# Mutating a minibinder against a DinB-like protein

The target is a DinB-like domain-containing protein from Bacillaceae.

Target sequence: METTGMQKQFELTRSKLQEILEDLSEAEADLQPEGFNNTIRWQLGHVLVSAESFLFDYPGSGSPLSELYGEFFRSGTSPKYWQRSAPSLNDIKSNYQSQEKRIKDLPEEFWREEVTGPLAKFGIKTKSELFHFLLSHEAMHLGQIQSLKKLVERHKTTNQY

Starting binder, our first reference: MEAEELEEEIEILEEMIEELEEEIEKLRKKIRENPNSPNIQDDRMELHELFIALHEVEQRKEAVKKKLKKYRAEQGDGFDDDDGN

Co-folded model of the target and the binder:
Amino acid sequence: METTGMQKQFELTRSKLQEILEDLSEAEADLQPEGFNNTIRWQLGHVLVSAESFLFDYPGSGSPLSELYGEFFRSGTSPKYWQRSAPSLNDIKSNYQSQEKRIKDLPEEFWREEVTGPLAKFGIKTKSELFHFLLSHEAMHLGQIQSLKKLVERHKTTNQY
Amino acid sequence: MEAEELEEEIEILEEMIEELEEEIEKLRKKIRENPNSPNIQDDRMELHELFIALHEVEQRKEAVKKKLKKYRAEQGDGFDDDDGN
Repeated sequence: METTGMQKQFELTRSKLQEILEDLSEAEADLQPEGFNNTIRWQLGHVLVSAESFLFDYPGSGSPLSELYGEFFRSGTSPKYWQRSAPSLNDIKSNYQSQEKRIKDLPEEFWREEVTGPLAKFGIKTKSELFHFLLSHEAMHLGQIQSLKKLVERHKTTNQY
Repeated sequence: MEAEELEEEIEILEEMIEELEEEIEKLRKKIRENPNSPNIQDDRMELHELFIALHEVEQRKEAVKKKLKKYRAEQGDGFDDDDGN
């Protein structure tokens, strides 16, 4: 019951992220407006990597997400320092679709699994509690991406002269 | 030596975990004590990112520990490889 409500919230947030992906160009994804430390591409990838890291063995044998995603999108990375081409929007979109399916297919007992390590000290003790945290994290990034998209669209209009 | 490098990496990752835990506690306290701060949403975002980072570093540490365990097992078994296994 609680997990069903969280799944619905997850799907809603992911649906909005994927709508942005459908409407986004490669050029828009890499614009970095003043006042932002990253780009839409980085934030979209960071959402993927964060969810993969929390719910699956990533990087590792339990995840189909390329280890390259960690190089570009894990915490502490920045588009400013990328040394080669980041994953394309089509590749990112494909991984969003695949990851959403894999999360929906997780069995009910998965959500009761305990989380060990330092997160437990902060009240994140089960996969269900990890998922609850991820919902908040993804919603915050959705808000930032929506703001970035508005600024990027304004930038394109200004530069078209 | 590869084992020594892995052990050093584990120690570095453990230091990073301790630093992240301290940062998280400081920021949680700041948020708790200043709920009406004009910076509250930025602080909450930072807190979320610190939790993500903490988990990522923990996973990196566990991966390195697995690699070290495998290396040590192979070194013990590989010592007799002169005989063709």

All structures and binding effects here are computed, not measured.

## E9I/H48L/E56Q

Is E9I/H48L/E56Q a favourable change for binding? No, it is predicted to be strongly unfavourable.

In the reference, H48 on the binder's second helix lies against target F133, H137 and M140 and hydrogen-bonds to S136, while binder E56 hydrogen-bonds to target S75. Binder E9 has no lasting contact. Leucine cannot replace histidine's hydrogen bond, but the mutant has no reliable bound structure, so the cause is uncertain.

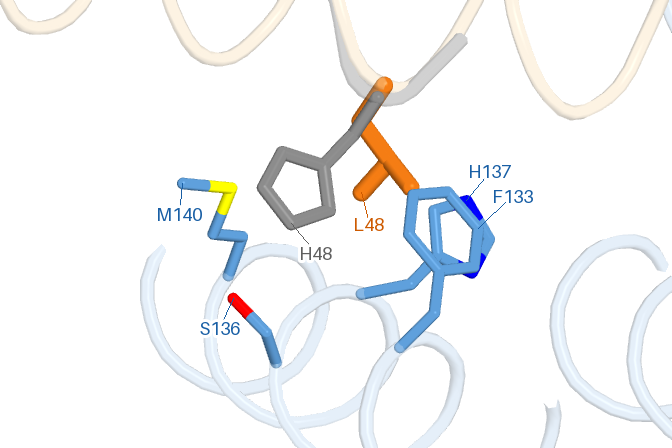
H48L overlaid on the reference pose, with the old side chain gray, the new one orange and target F133, S136, H137 and M140 blue. Throughout, dashed lines are the polar contacts of just the one model drawn; only those that persist from model to model count as bonds in the text.

## H48T/F51V/E56Q

Is binding increased, decreased or unchanged by H48T/F51V/E56Q? Predicted binding is sharply decreased.

This mutant cannot be placed reliably either. Besides altering H48 and E56, it removes the binder's F51 ring from a hydrophobic patch formed by target L119, F122 and F133. Valine may be too short to span that patch, though any of the mutations could contribute.

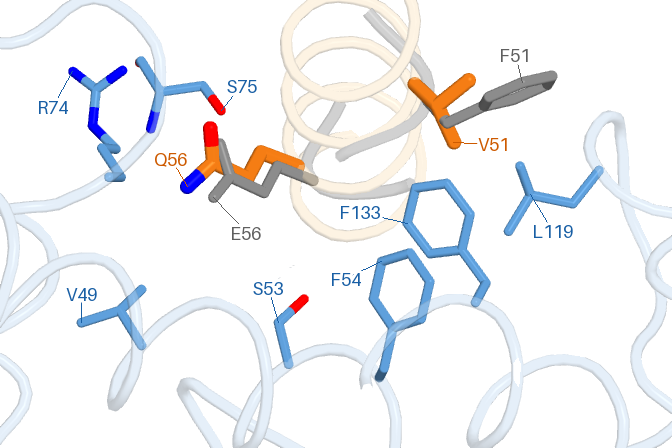
E56Q and F51V overlaid on the reference pose, near target R74, S75, L119 and F133.

## E49G/L54Y/E58M

True or false: E49G/L54Y/E58M changes binding very little? False; modelled binding deteriorates badly.

Binder E49 hydrogen-bonds to target H46, H137 and H141, and glycine gives up that whole network. Binder Y54 and M58 still rest against target P118, although binder I17 no longer does. The missing carboxylate is a likely cause, and glycine may also loosen the helix.

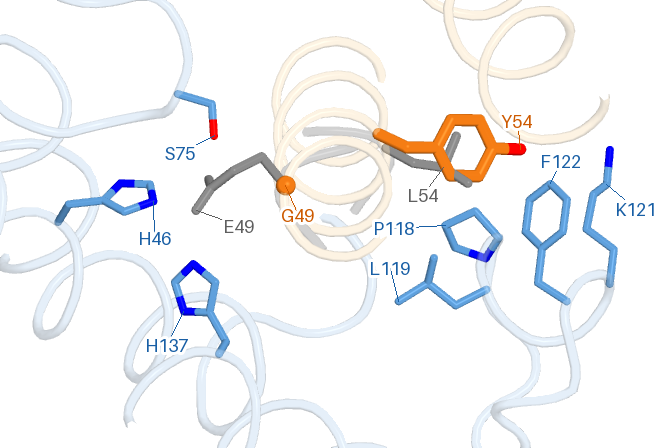
L54Y and E49G with target H46, P118, L119, F122 and H137.

## E25K/R28Q

Does E25K/R28Q weaken or strengthen binding? Neither; the prediction stays about level, and the reference is kept.

Both positions lie on the binder's first helix, against target F122. Binder K25 keeps that contact despite its reversed charge, while Q28 only grazes the ring. Neither original charge seems essential beside this nonpolar residue.

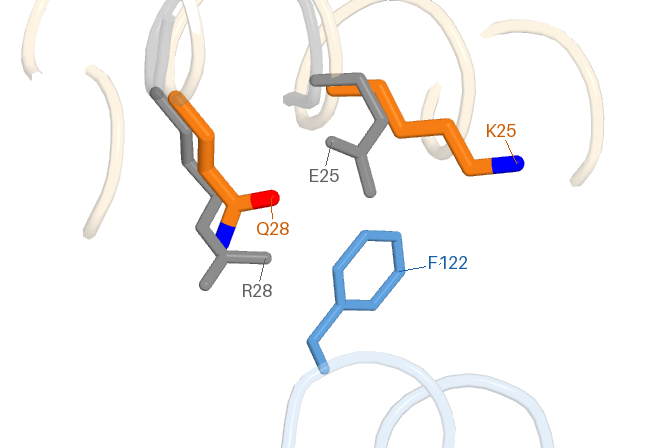
E25K and R28Q beside target F122.

## I24Y/A53Y

What does I24Y/A53Y do to binding? It weakens predicted binding.

Binder Y24 meets target F122 as isoleucine did, and binder Y53 presses on target S75, which alanine hardly reached. Binder F51 gains target F54 and I124, while binder R28 loses target F122. The tyrosines may crowd the interface, but the contacts offer no clear explanation.

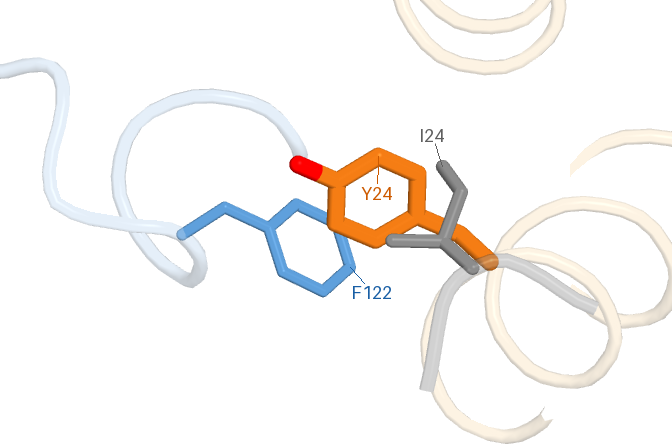
I24Y beside target F122.

## F51Q/E58L/R60K

Is F51Q/E58L/R60K positive, negative or null for affinity? Strongly negative, by the prediction.

Binder Q51 keeps target L119 and F133 but loses F122, as do binder E21 and L54. Binder L58 stays on target P118, and R60K removes a close approach to the like charge of target R74. Any relief from that is probably outweighed by putting a polar amide in the hydrophobic patch.

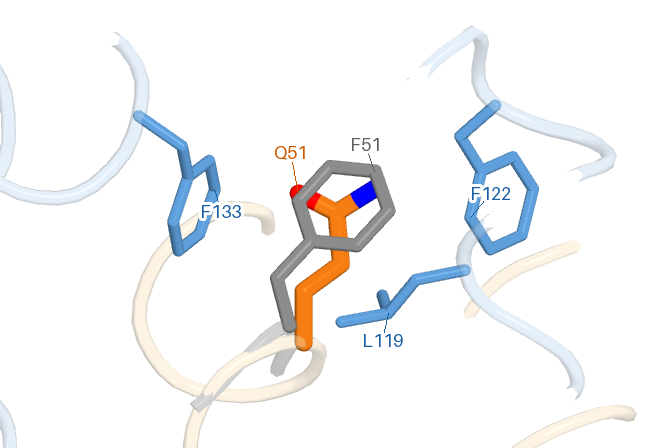
F51Q with target L119, F122 and F133.

## R28L/R44L/E56Q

Would R28L/R44L/E56Q be favourable for binding? No, the computed effect is unfavourable.

The leucines behave like the arginines they replace, with binder L28 on target F122 and binder L44 skimming target M140. However, binder Q56 lacks glutamate's hydrogen bonds to target S75, and the salt bridge from binder E21 to target K121 disappears. These polar losses plausibly explain the decline.

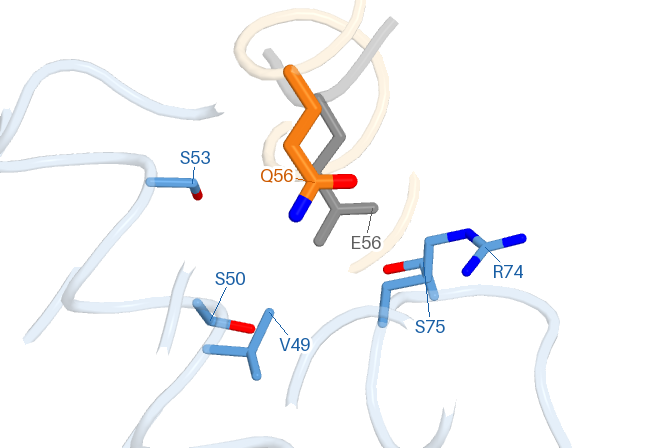
E56Q with target V49, S53, R74 and S75.

## M45S/H55Q

Does M45S/H55Q leave binding increased, decreased or unchanged? Predicted binding is increased, and this mutant becomes the reference.

Binder M45 lay against target M140 and Q144, whereas serine just brushes M140. Binder Q55 preserves histidine's hydrogen bond to the target S53 backbone and its contacts with F54 and L119. Meanwhile, binder E49, F51 and R60 settle against target M140, I124 and R74, respectively. Slimmer side chains may let the helix seat better, though neither mutation can be credited alone.

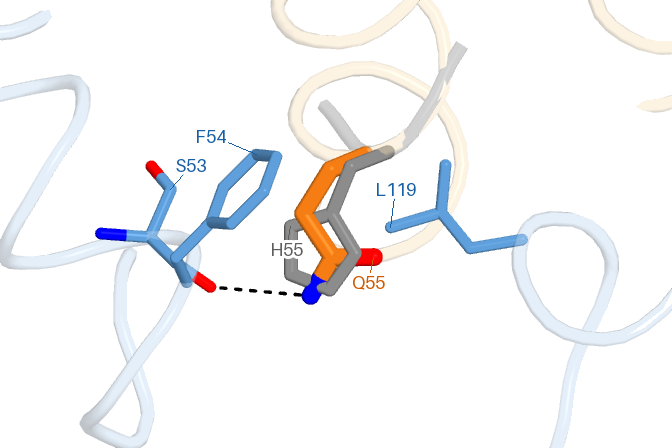
H55Q with target S53, F54 and L119.

## F51I/E56Q/K66S

Is it true that F51I/E56Q/K66S makes little difference to the new reference? No; predicted binding deteriorates.

Binder F51 spanned target L119, F122, I124 and F133, but isoleucine reaches only F133. K66S removes a salt bridge to target D57. Binder Q56 keeps the hydrogen bonds to target S75 this time, so the lost ring and salt bridge are the likelier causes.

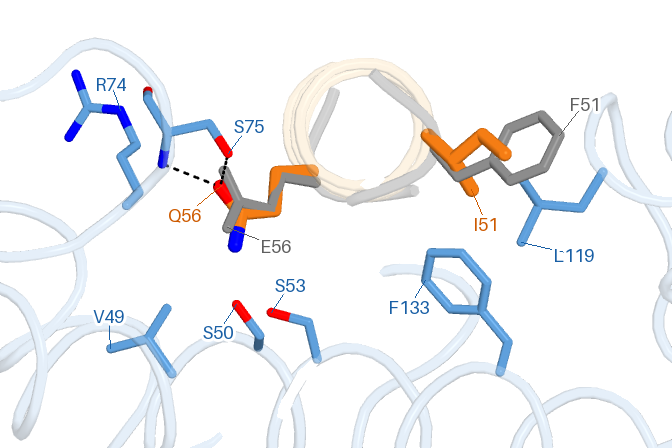
E56Q and F51I with target R74, S75, L119 and F133.

## E21S/E49K/Q59R

Does E21S/E49K/Q59R weaken or strengthen binding? It weakens modelled binding.

The binder adopts a different pose. Its residue 49 leaves the target histidines for S53, F54, D57 and L119, while its residue 59 moves from target S53, F56 and Y58 to M140. E21S removes the salt bridge to target K121. The shift suggests that lysine cannot substitute for glutamate at the histidine cluster.

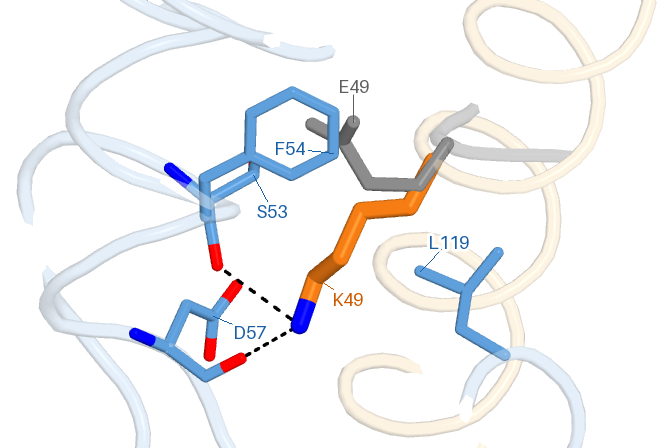
E49K with the old binder overlaid on the new pose, near target S53, F54, D57 and L119.

## S45N/H48M/E58D

What does S45N/H48M/E58D do to binding? It strengthens predicted binding, so this mutant, which retains Q55, becomes the reference.

Binder N45 rests more fully on target M140 than serine did. Binder M48 covers target F133, S136, H137 and M140, as histidine did, and binder D58 stays on target P118. Flexible, nonpolar methionine may fit this partly hydrophobic surface better, but its effect cannot be separated from the others.

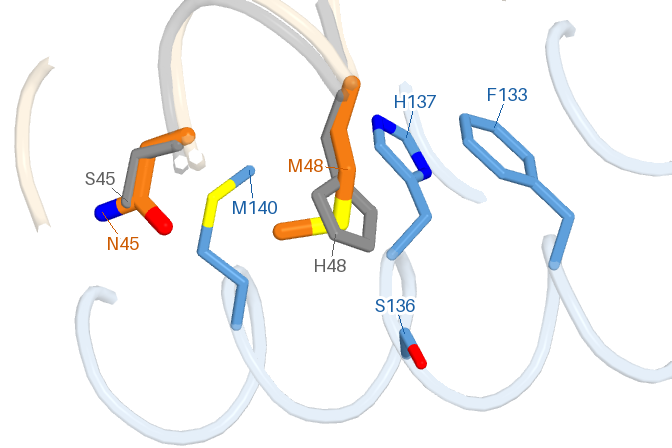
H48M and S45N with target F133, S136, H137 and M140.

## I24N/Q55I

How does I24N/Q55I rate for affinity: positive, negative or null? The expected effect is strongly negative.

Binder I55 touches target F54, Y58 and L119 but cannot make glutamine's hydrogen bond to the S53 backbone. Binder N24 puts a polar group against target F122, and binder E21 and E25 lose that ring. Either mutation could hurt, and a new hydrogen bond from binder D58 to target Y58 does not compensate.

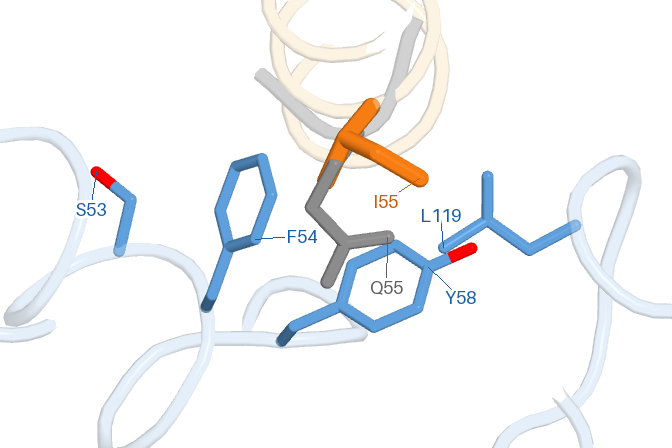
Q55I with target S53, F54, Y58 and L119.

## N45V/I52L/K66W

Is N45V/I52L/K66W a favourable change? No, it is computed to be highly unfavourable.

Binder V45 keeps target M140, and binder L52 keeps target S50, F54, F133 and H137. K66W forfeits the salt bridge to target D57. Binder Q55 also loses its hydrogen bond, and binder E49 and F51 slip off target M140 and I124, respectively. Leucine's different branching might disturb these neighbours, though the lost salt bridge may matter too.

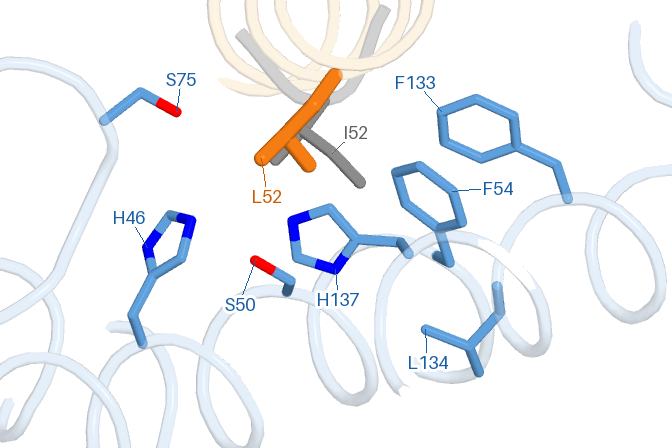
I52L with target S50, F54, F133 and H137.

## M48Y/I52S/R60Q

Is binding increased, decreased or unchanged with M48Y/I52S/R60Q? Greatly decreased, in the prediction.

Binder S52 gains a hydrogen bond to target S50 but loses F133. Binder Y48 misses target M140, binder Q60 leaves target R74, and binder K66 loses its salt bridge. A new hydrogen bond seems poor payment for the lost hydrophobic packing.

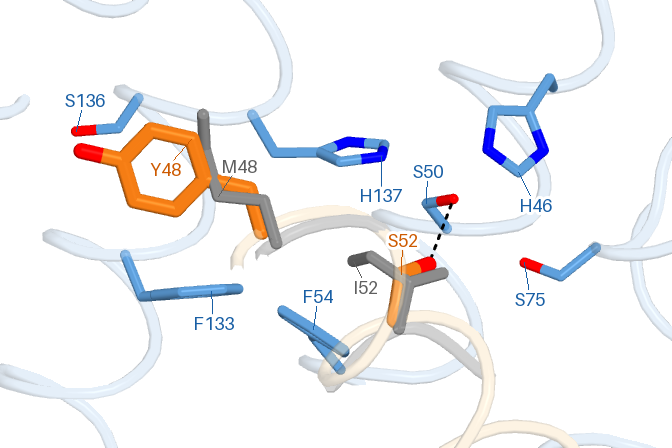
I52S and M48Y with target S50, F54, F133, S136 and H137.

## L54F/R60S

True or false: L54F/R60S hardly changes binding? False; predicted binding falls steeply.

Binder F54 touches target P118, L119 and F122, just as leucine did, while binder E21 loses target F122. Binder R60 lay against target P59 and R74, but serine only grazes P59. Arginine's long side chain may help despite its charge, although the contacts do not fully explain so large a drop.

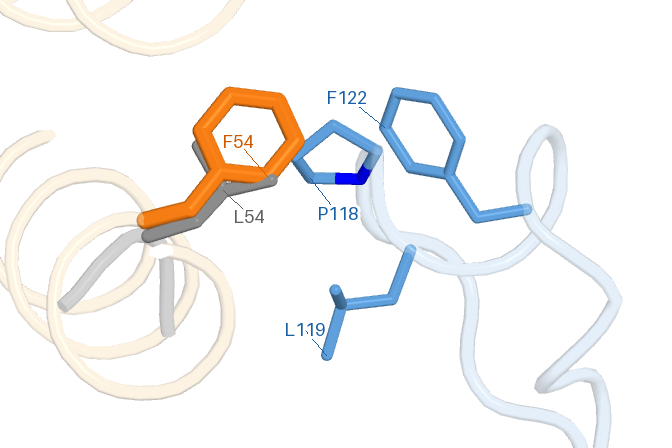
L54F with target P118, L119 and F122.

## E21R/E49L

Does E21R/E49L weaken or strengthen binding? It is predicted to weaken binding severely.

No dependable bound structure emerges. In the reference pose, binder R21 would face the like charge of target K121, and binder L49 could not hydrogen-bond to the target histidines. Either could account for the result.

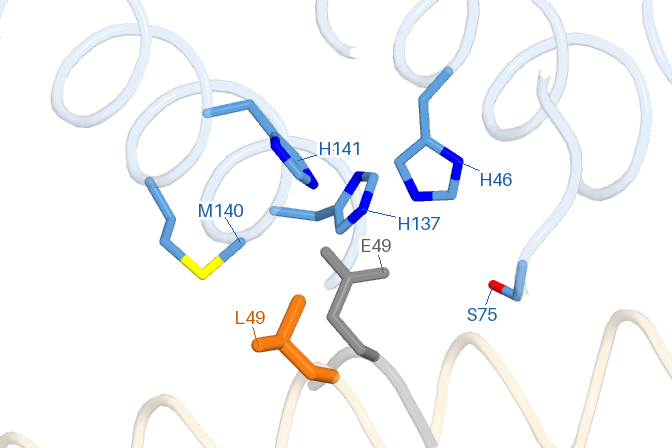
E49L with target H46, H137, M140 and H141.

## The resulting design

The best design carries M45N/H48M/H55Q/E58D. It is predicted to bind better than the start, and its interface is modelled with confidence.

Final sequence: MEAEELEEEIEILEEMIEELEEEIEKLRKKIRENPNSPNIQDDRNELMELFIALQEVDQRKEAVKKKLKKYRAEQGDGFDDDDGN

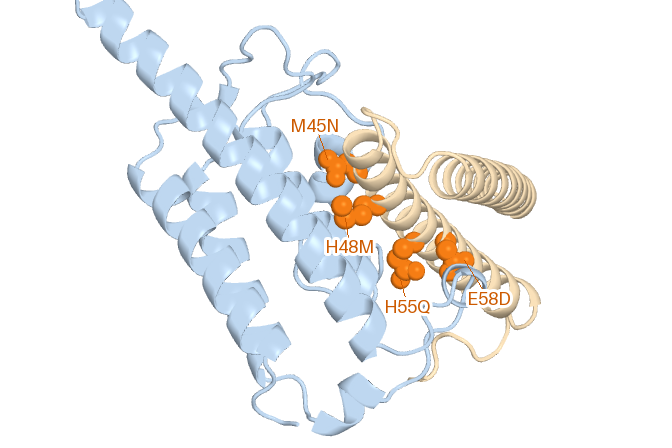
The final complex, with the target pale blue, the binder pale orange and the side chains that differ from the start as orange spheres.

## What this target wants from a binder

The predictions favour an interface carried by the binder's second helix, though every mutant combines changes, so single-position preferences are inferences. Its hydrophobic centre is binder M48, F51, I52 and L54, covering the target surface around F54, L119, F122, F133 and M140. An aromatic ring appears to suit position 51, and aliphatic side chains the others. On the first helix, binder I24 helps cover target F122, while binder positions 25 and 28 look more tolerant.

Around that centre, the predictions favour matched polar partners: binder E49 for target H46, H137 and H141, binder Q55 for the target S53 backbone, and binder E56 for target S75. Binder E21 and K66 add salt bridges to target K121 and D57, respectively.

They argue against replacing binder E49 or E56, shrinking F51, reshaping I52, removing the hydrogen-bonding group at 55, or putting aromatic rings at 24 and 54. Every mutant containing one of these changes has weaker predicted binding.